Student: The target is a DUF892 family protein from Flavobacterium sp., possibly just one domain: MITTKNNQPNQNKTDNSFQKHIESKNCNAFLDELIDIYNSEKNLNVTLPEMIKNAHDTETEKALTTHLKFTQEHIKRLEDFFVSINQPVN

The starting binder is a nanobody: QVQLVESGGGLVQPGGSLRLSCAASGIEPDILSAGWYRQAPGKQRELVARSISEGRPSYADSVKGRFTISRDNDKSTVYLQMNSLKPEDTAVYYCNILFWGPGSPFPERSWGQGTQVTVSS

The predicted pose of the binder on its target:
Amino acid sequence: MITTKNNQPNQNKTDNSFQKHIESKNCNAFLDELIDIYNSEKNLNVTLPEMIKNAHDTETEKALTTHLKFTQEHIKRLEDFFVSINQPVN
Amino acid sequence: QVQLVESGGGLVQPGGSLRLSCAASGIEPDILSAGWYRQAPGKQRELVARSISEGRPSYADSVKGRFTISRDNDKSTVYLQMNSLKPEDTAVYYCNILFWGPGSPFPERSWGQGTQVTVSS
Repeated sequence: MITTKNNQPNQNKTDNSFQKHIESKNCNAFLDELIDIYNSEKNLNVTLPEMIKNAHDTETEKALTTHLKFTQEHIKRLEDFFVSINQPVN
Repeated sequence: QVQLVESGGGLVQPGGSLRLSCAASGIEPDILSAGWYRQAPGKQRELVARSISEGRPSYADSVKGRFTISRDNDKSTVYLQMNSLKPEDTAVYYCNILFWGPGSPFPERSWGQGTQVTVSS
């Protein structure tokens, strides 16, 4: 009887499928979030090489180069993940 | 595992301001996305603000222009500056990160325990 919007009194064991319904809506939002991240990372992959070329000092160049490395790793991992769930983005 | 600790909630008058903080600790995570969600009594949890990588932050329509999300990756901290607060902003606010765990082939999500924000006249 605690903390659900439903007046259904059945307790914490009663509805794993109800919890999965709630989490399924969150799962769609989760996938949308990953797609937004993927698009952001793809854009950075295009812009970071130019920023590296224009860096005015070695510390900035190294930070940007490290950022590009992580960007490329994220793209690869996200593409692999999307393939694994049958939702390729390329 | 990554632990998230929220702070900065409290009681404030309408029109007031609060700044929420969310500090990540544990293994230093590779954070892909950070966000703030809120849940008012009797309502579903809703996204309030999200910050992804170097992308432009996004906000729920009800908070645009009043709330600002920011990140300090050096401190693994996410902030939510809340201005011009209204009674309808009263809720428990949760921070959330989406991150790559060490060696994980899947992104992972972690939630904070929540901090109460109460806006009352």

Numbering runs sequentially along each chain. Where is the site?

Tutor: It is mostly helical, mixing the target's nonpolar F30, L34, I37, L78 and F81 with its polar E33, D36, E41, H74 and R77. All structures and effects here come from prediction and may not reflect real binding.

Student: I need a binder at least as good as the starting design. Does L32F+L98P clear that bar?

Tutor: No, it is predicted to fall short. Originally, L32 in CDR1 rests against target H74, and L98 in CDR3 against target F30, E33 and L34. The variant has no reliable placement. Proline might distort CDR3, but neither mutation is isolated.

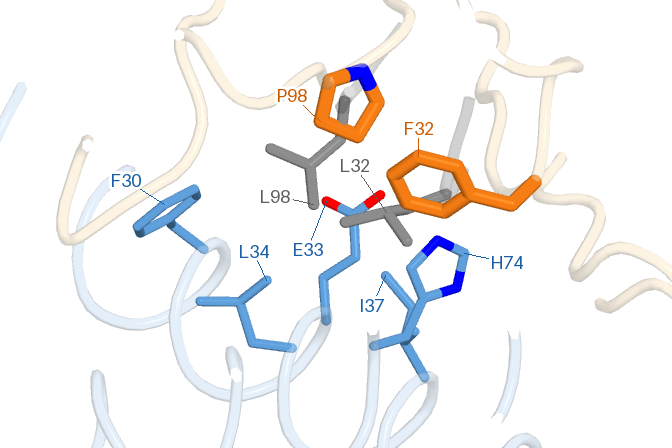
L32F+L98P overlaid on the earlier pose near target F30, E33, L34 and H74, with old side chains gray, new ones orange and target residues blue. The close-ups each come from a single predicted structure, whose polar contacts are dashed; the text counts only contacts that most of the models share.

Student: Is binding lost with S53E+W100Q+R109M?

Tutor: Yes, predicted binding declines. In the running best, S53 in CDR2 hydrogen-bonds to target E41, W100 lies against target R77 and L78, and R109 forms a salt bridge with target E33. The new pose is uncertain; like charges meeting at E41 or losing that bridge could contribute.

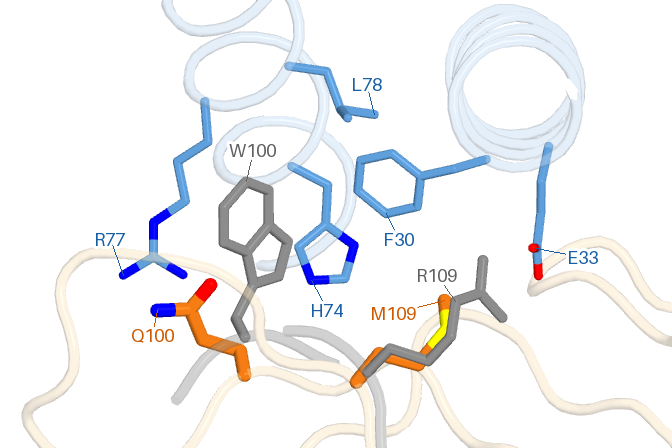
R109M and W100Q overlaid on the earlier pose near target E33, R77 and L78.

Student: Does I52L weaken or strengthen the grip?

Tutor: Neither, the predicted grip is essentially unchanged. Leucine touches target D36 and I37 as its isomer does. The binder shifts, and its S104 gains a backbone hydrogen bond to target R77, without evident benefit.

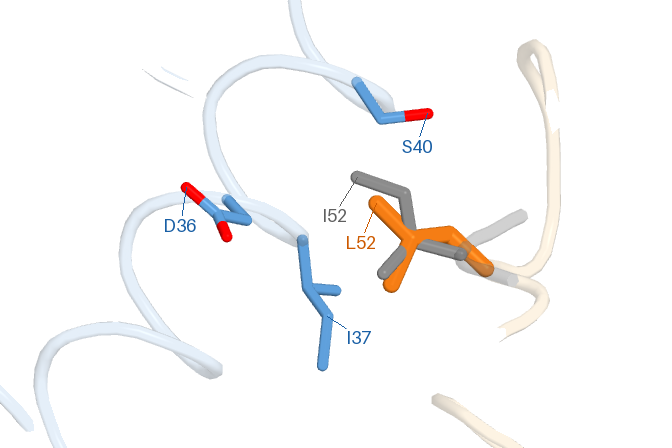
I52L beside target D36, I37 and S40.

Student: Would W100Q bind any differently from the running best?

Tutor: No, essentially no differently in the model. Glutamine gives up tryptophan's contact with target L78 but hydrogen-bonds with target R77. As the pose moves, binder P29 reaches target F70, while binder D30 loses its hydrogen bond to target H74. The large ring seems dispensable.

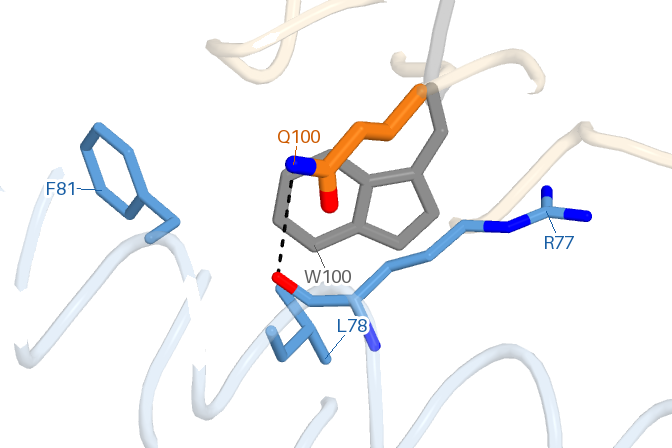
W100Q near target R77, L78 and F81, with the old binder overlaid on the new pose.

Student: Will E54S let the binder engage more strongly?

Tutor: No, it is expected to bind about as strongly. Glutamate touches target L44 and H67, whereas the shorter serine keeps only L44, so the H67 contact probably adds little.

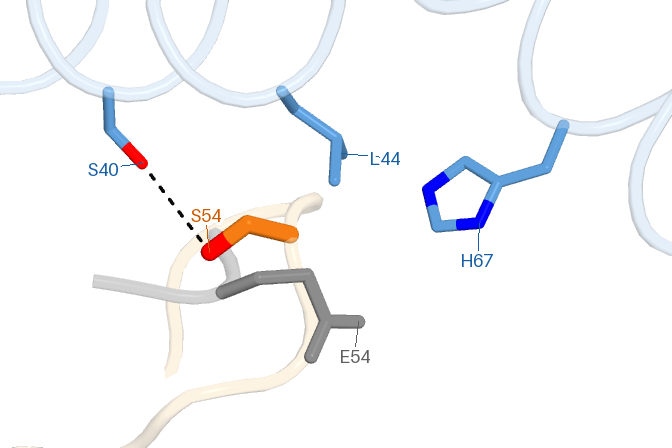
E54S near target S40, L44 and H67.

Student: Rank S53R against the running best: which binds more strongly?

Tutor: Neither; the predictions look equivalent. Arginine replaces serine's hydrogen bond to target E41 with a salt bridge, touches target H74 and adds a backbone hydrogen bond to target S40. Those extra contacts don't explain the tie.

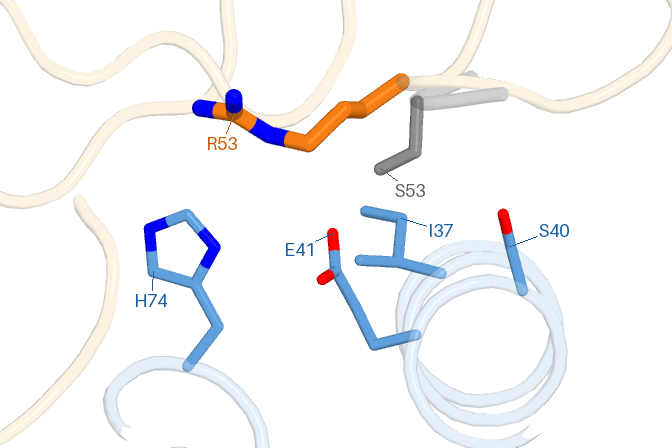
S53R among target I37, S40, E41 and H74.

Student: Does L32W at least equal the running best?

Tutor: Yes, it matches it in the prediction. Leucine touches target H74, while tryptophan also covers I37, R77 and L78. However, the binder moves and its R50 loses a salt bridge to target E33, perhaps cancelling the gain.

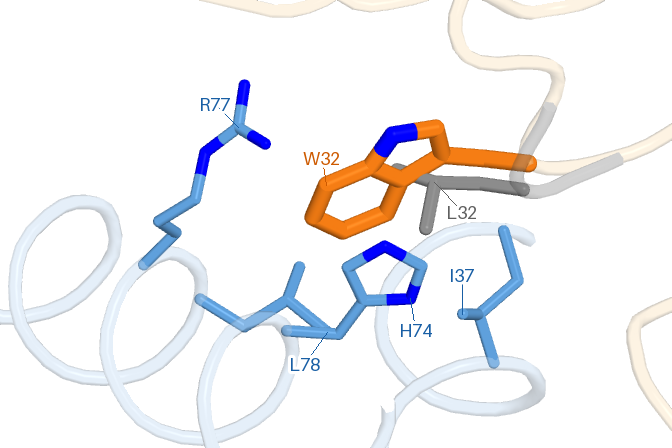
L32W beside target I37, H74, R77 and L78.

Student: Is binding lost with F106I+P107V?

Tutor: Yes, computed binding declines. Both original CDR3 residues lean on target F81, and P107 also meets target F30 and L34. The variant finds no dependable pose although it stays nonpolar, hinting that loop shape matters.

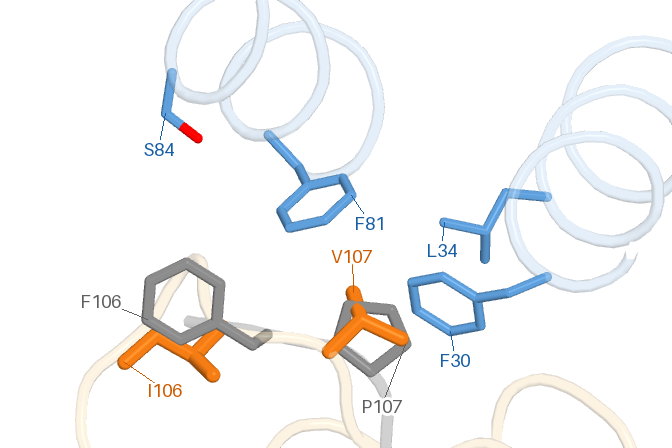
F106I+P107V near target F30, L34 and F81.

Student: Does S33N+E54I+S104W loosen or tighten the grip?

Tutor: Neither, the modelled grip is much the same. In a shifted pose, N33 keeps serine's hydrogen bond to target E33 and adds contact with target I37. I54 retains target H67 but not L44. Position 104 goes from grazing target R77 to a backbone hydrogen bond with it, which needs no tryptophan.

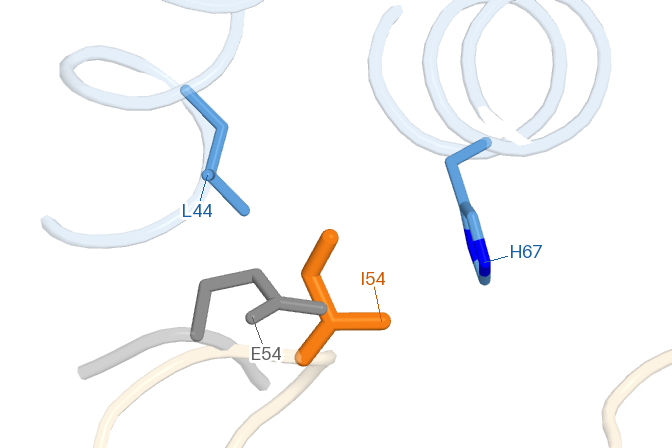
E54I near target L44 and H67.

Student: Would S33L+S53N+E54G bind any differently?

Tutor: Yes, more strongly by prediction, making it the running best. L33 trades a hydrogen bond to target E33 for packing against E33 and I37. N53 still bonds to target E41. G54 leaves target L44 and H67, and binder positions 53 to 55 make backbone hydrogen bonds to target S40. Glycine may let CDR2 settle closer, though no mutation earns sole credit. Meanwhile, binder R50 and L98 lose touch with target E33.

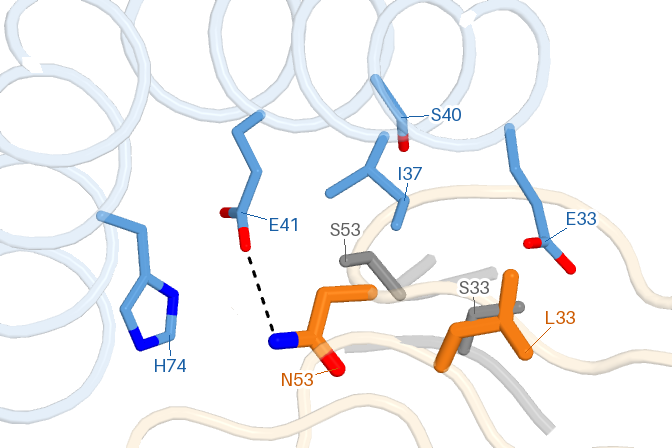
S33L and S53N near target E33, I37, S40 and E41.

Student: Will L98K engage the target more strongly?

Tutor: Yes, that is the prediction, and it is carried forward. Leucine now touches only target F30. Lysine keeps that contact and forms a salt bridge with target E33, plausibly suiting a spot where nonpolar surface borders an acid. In the adjusted pose, binder R109 swaps E33 for F30, and binder E28 pairs with target R77.

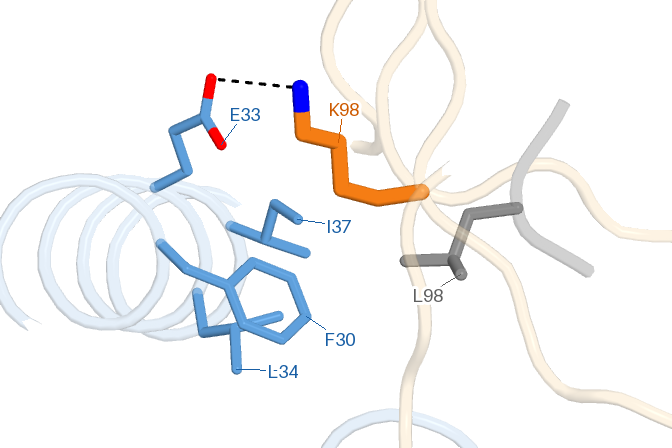
L98K near target F30, E33, L34 and I37.

Student: Which binds more strongly, G54I or the running best?

Tutor: The running best, by prediction. Isoleucine touches target L44 but loses glycine's backbone hydrogen bond to target S40. The binder shifts, pulling its L33 and I52 off target I37. Isoleucine was tolerated in a variant that replaced glutamate, so the cost here may be losing the close fit glycine allows.

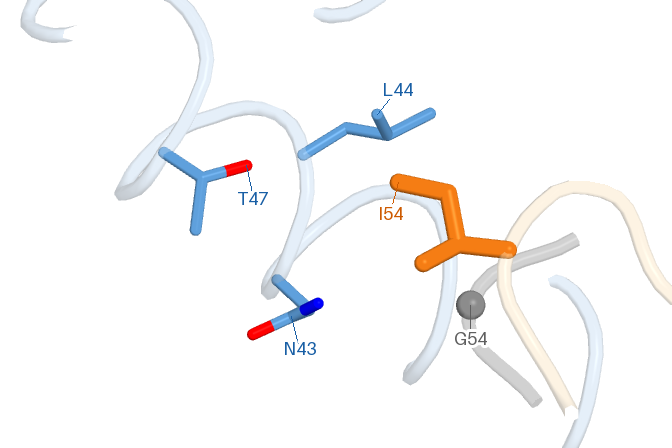
G54I near target N43, L44 and T47, with the old binder overlaid on the new pose.

Student: Does G103A+F106G+P107V hold up against the running best?

Tutor: No, it is predicted to fall far short. Beforehand, G103 has no consistent target contact, F106 touches target F81, and P107 touches target L34 and F81. Afterwards, no pose is trustworthy. Changing glycines and prolines alters backbone freedom, so CDR3 may lose its shape.

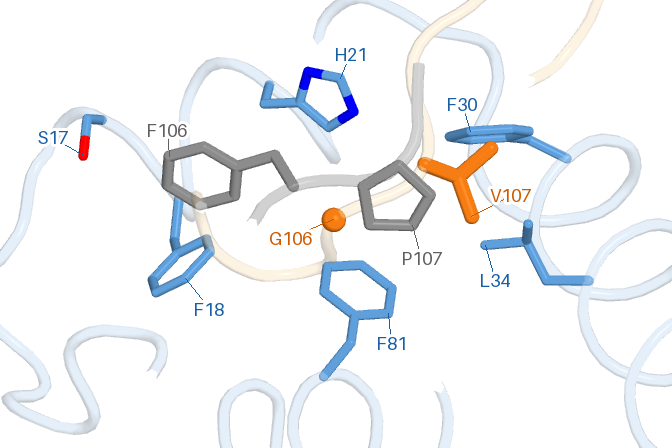
F106G and P107V overlaid on the earlier pose near target F30, L34 and F81.

Student: Is binding lost with F106A?

Tutor: No, predicted binding improves, and this becomes the running best. Alanine still touches target F81, in a shifted pose, so the contacts don't explain the gain. The ring appears unnecessary, casting suspicion on the P107V shared by the weaker variants here, although it is never tested alone.

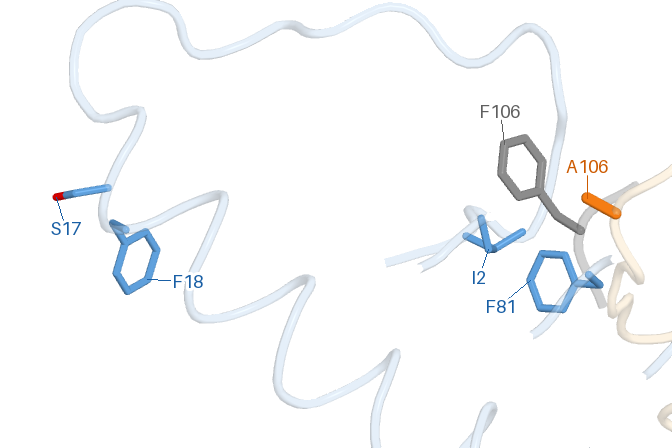
F106A near target I2, S17, F18 and F81.

Student: Does I52L+W100L weaken or strengthen the grip?

Tutor: It strengthens the predicted grip, and both mutations are kept. L52 retains target I37 and S40 but drops D36; L100 retains target H74 and R77 but drops L78. The binder repositions and its G101 gains a backbone hydrogen bond to R77, while its N53 and G55 release S40 and its E28 releases R77. Less bulk at 100 may help CDR3 approach, but I52L's earlier tie was in another background, so credit stays shared.

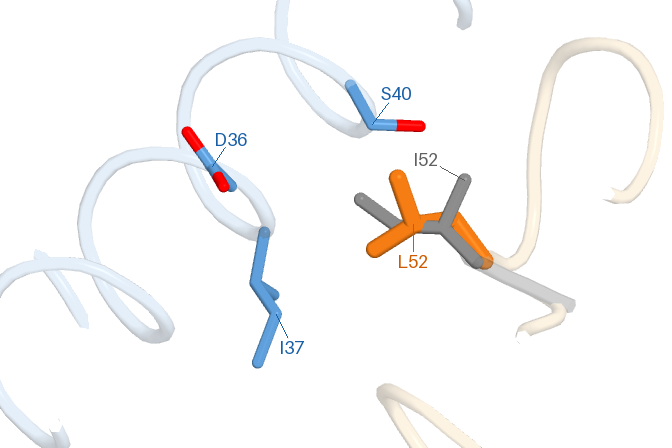
I52L beside target D36, I37 and S40.

Student: Would L52I+N53S+G54E bind any differently?

Tutor: Yes, far more weakly in the model. Positions 52 and 53 keep their target partners, I37, S40 and E41. The pose shifts, and E54 touches target L44 and H67 instead of bonding to S40. As with G54I, losing glycine may be responsible, though it isn't isolated here.

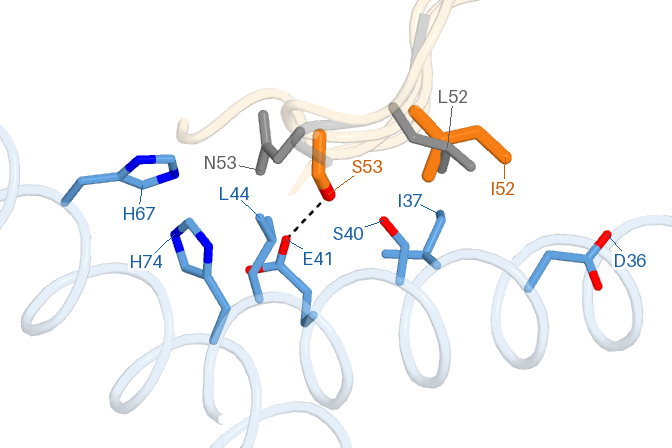
L52I and N53S near target I37, S40 and E41.

Student: Which design is best overall?

Tutor: The one carrying S33L+I52L+S53N+E54G+L98K+W100L+F106A. Its interface is confidently modelled, and it is predicted to bind far better than the start: QVQLVESGGGLVQPGGSLRLSCAASGIEPDILLAGWYRQAPGKQRELVARSLNGGRPSYADSVKGRFTISRDNDKSTVYLQMNSLKPEDTAVYYCNIKFLGPGSPAPERSWGQGTQVTVSS

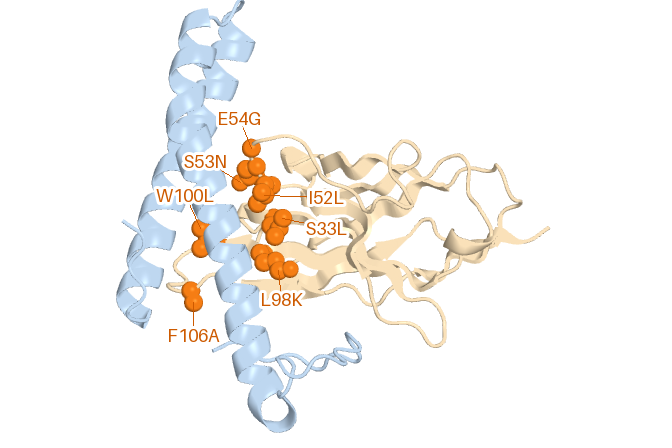
The final complex, with the target pale blue, the binder pale orange and side chains differing from the start as orange spheres.

Student: What does this target want from a binder?

Tutor: The predictions favor leucines at binder positions 32, 33 and 52 around target I37, a hydrogen-bonding side chain at 53 for target E41, and glycine at 54 against target S40. In CDR3, they favor lysine at 98 spanning target F30 and E33, leucine at 100 with nearby backbone bonds to target R77, and alanine at 106 beside proline at 107 on target F81.

They argue against replacing G54 once it bonds to S40 and, less certainly, against introducing proline at 98 or removing it at 107. Extra bulk at 32 or 53 adds contacts without improving predicted binding.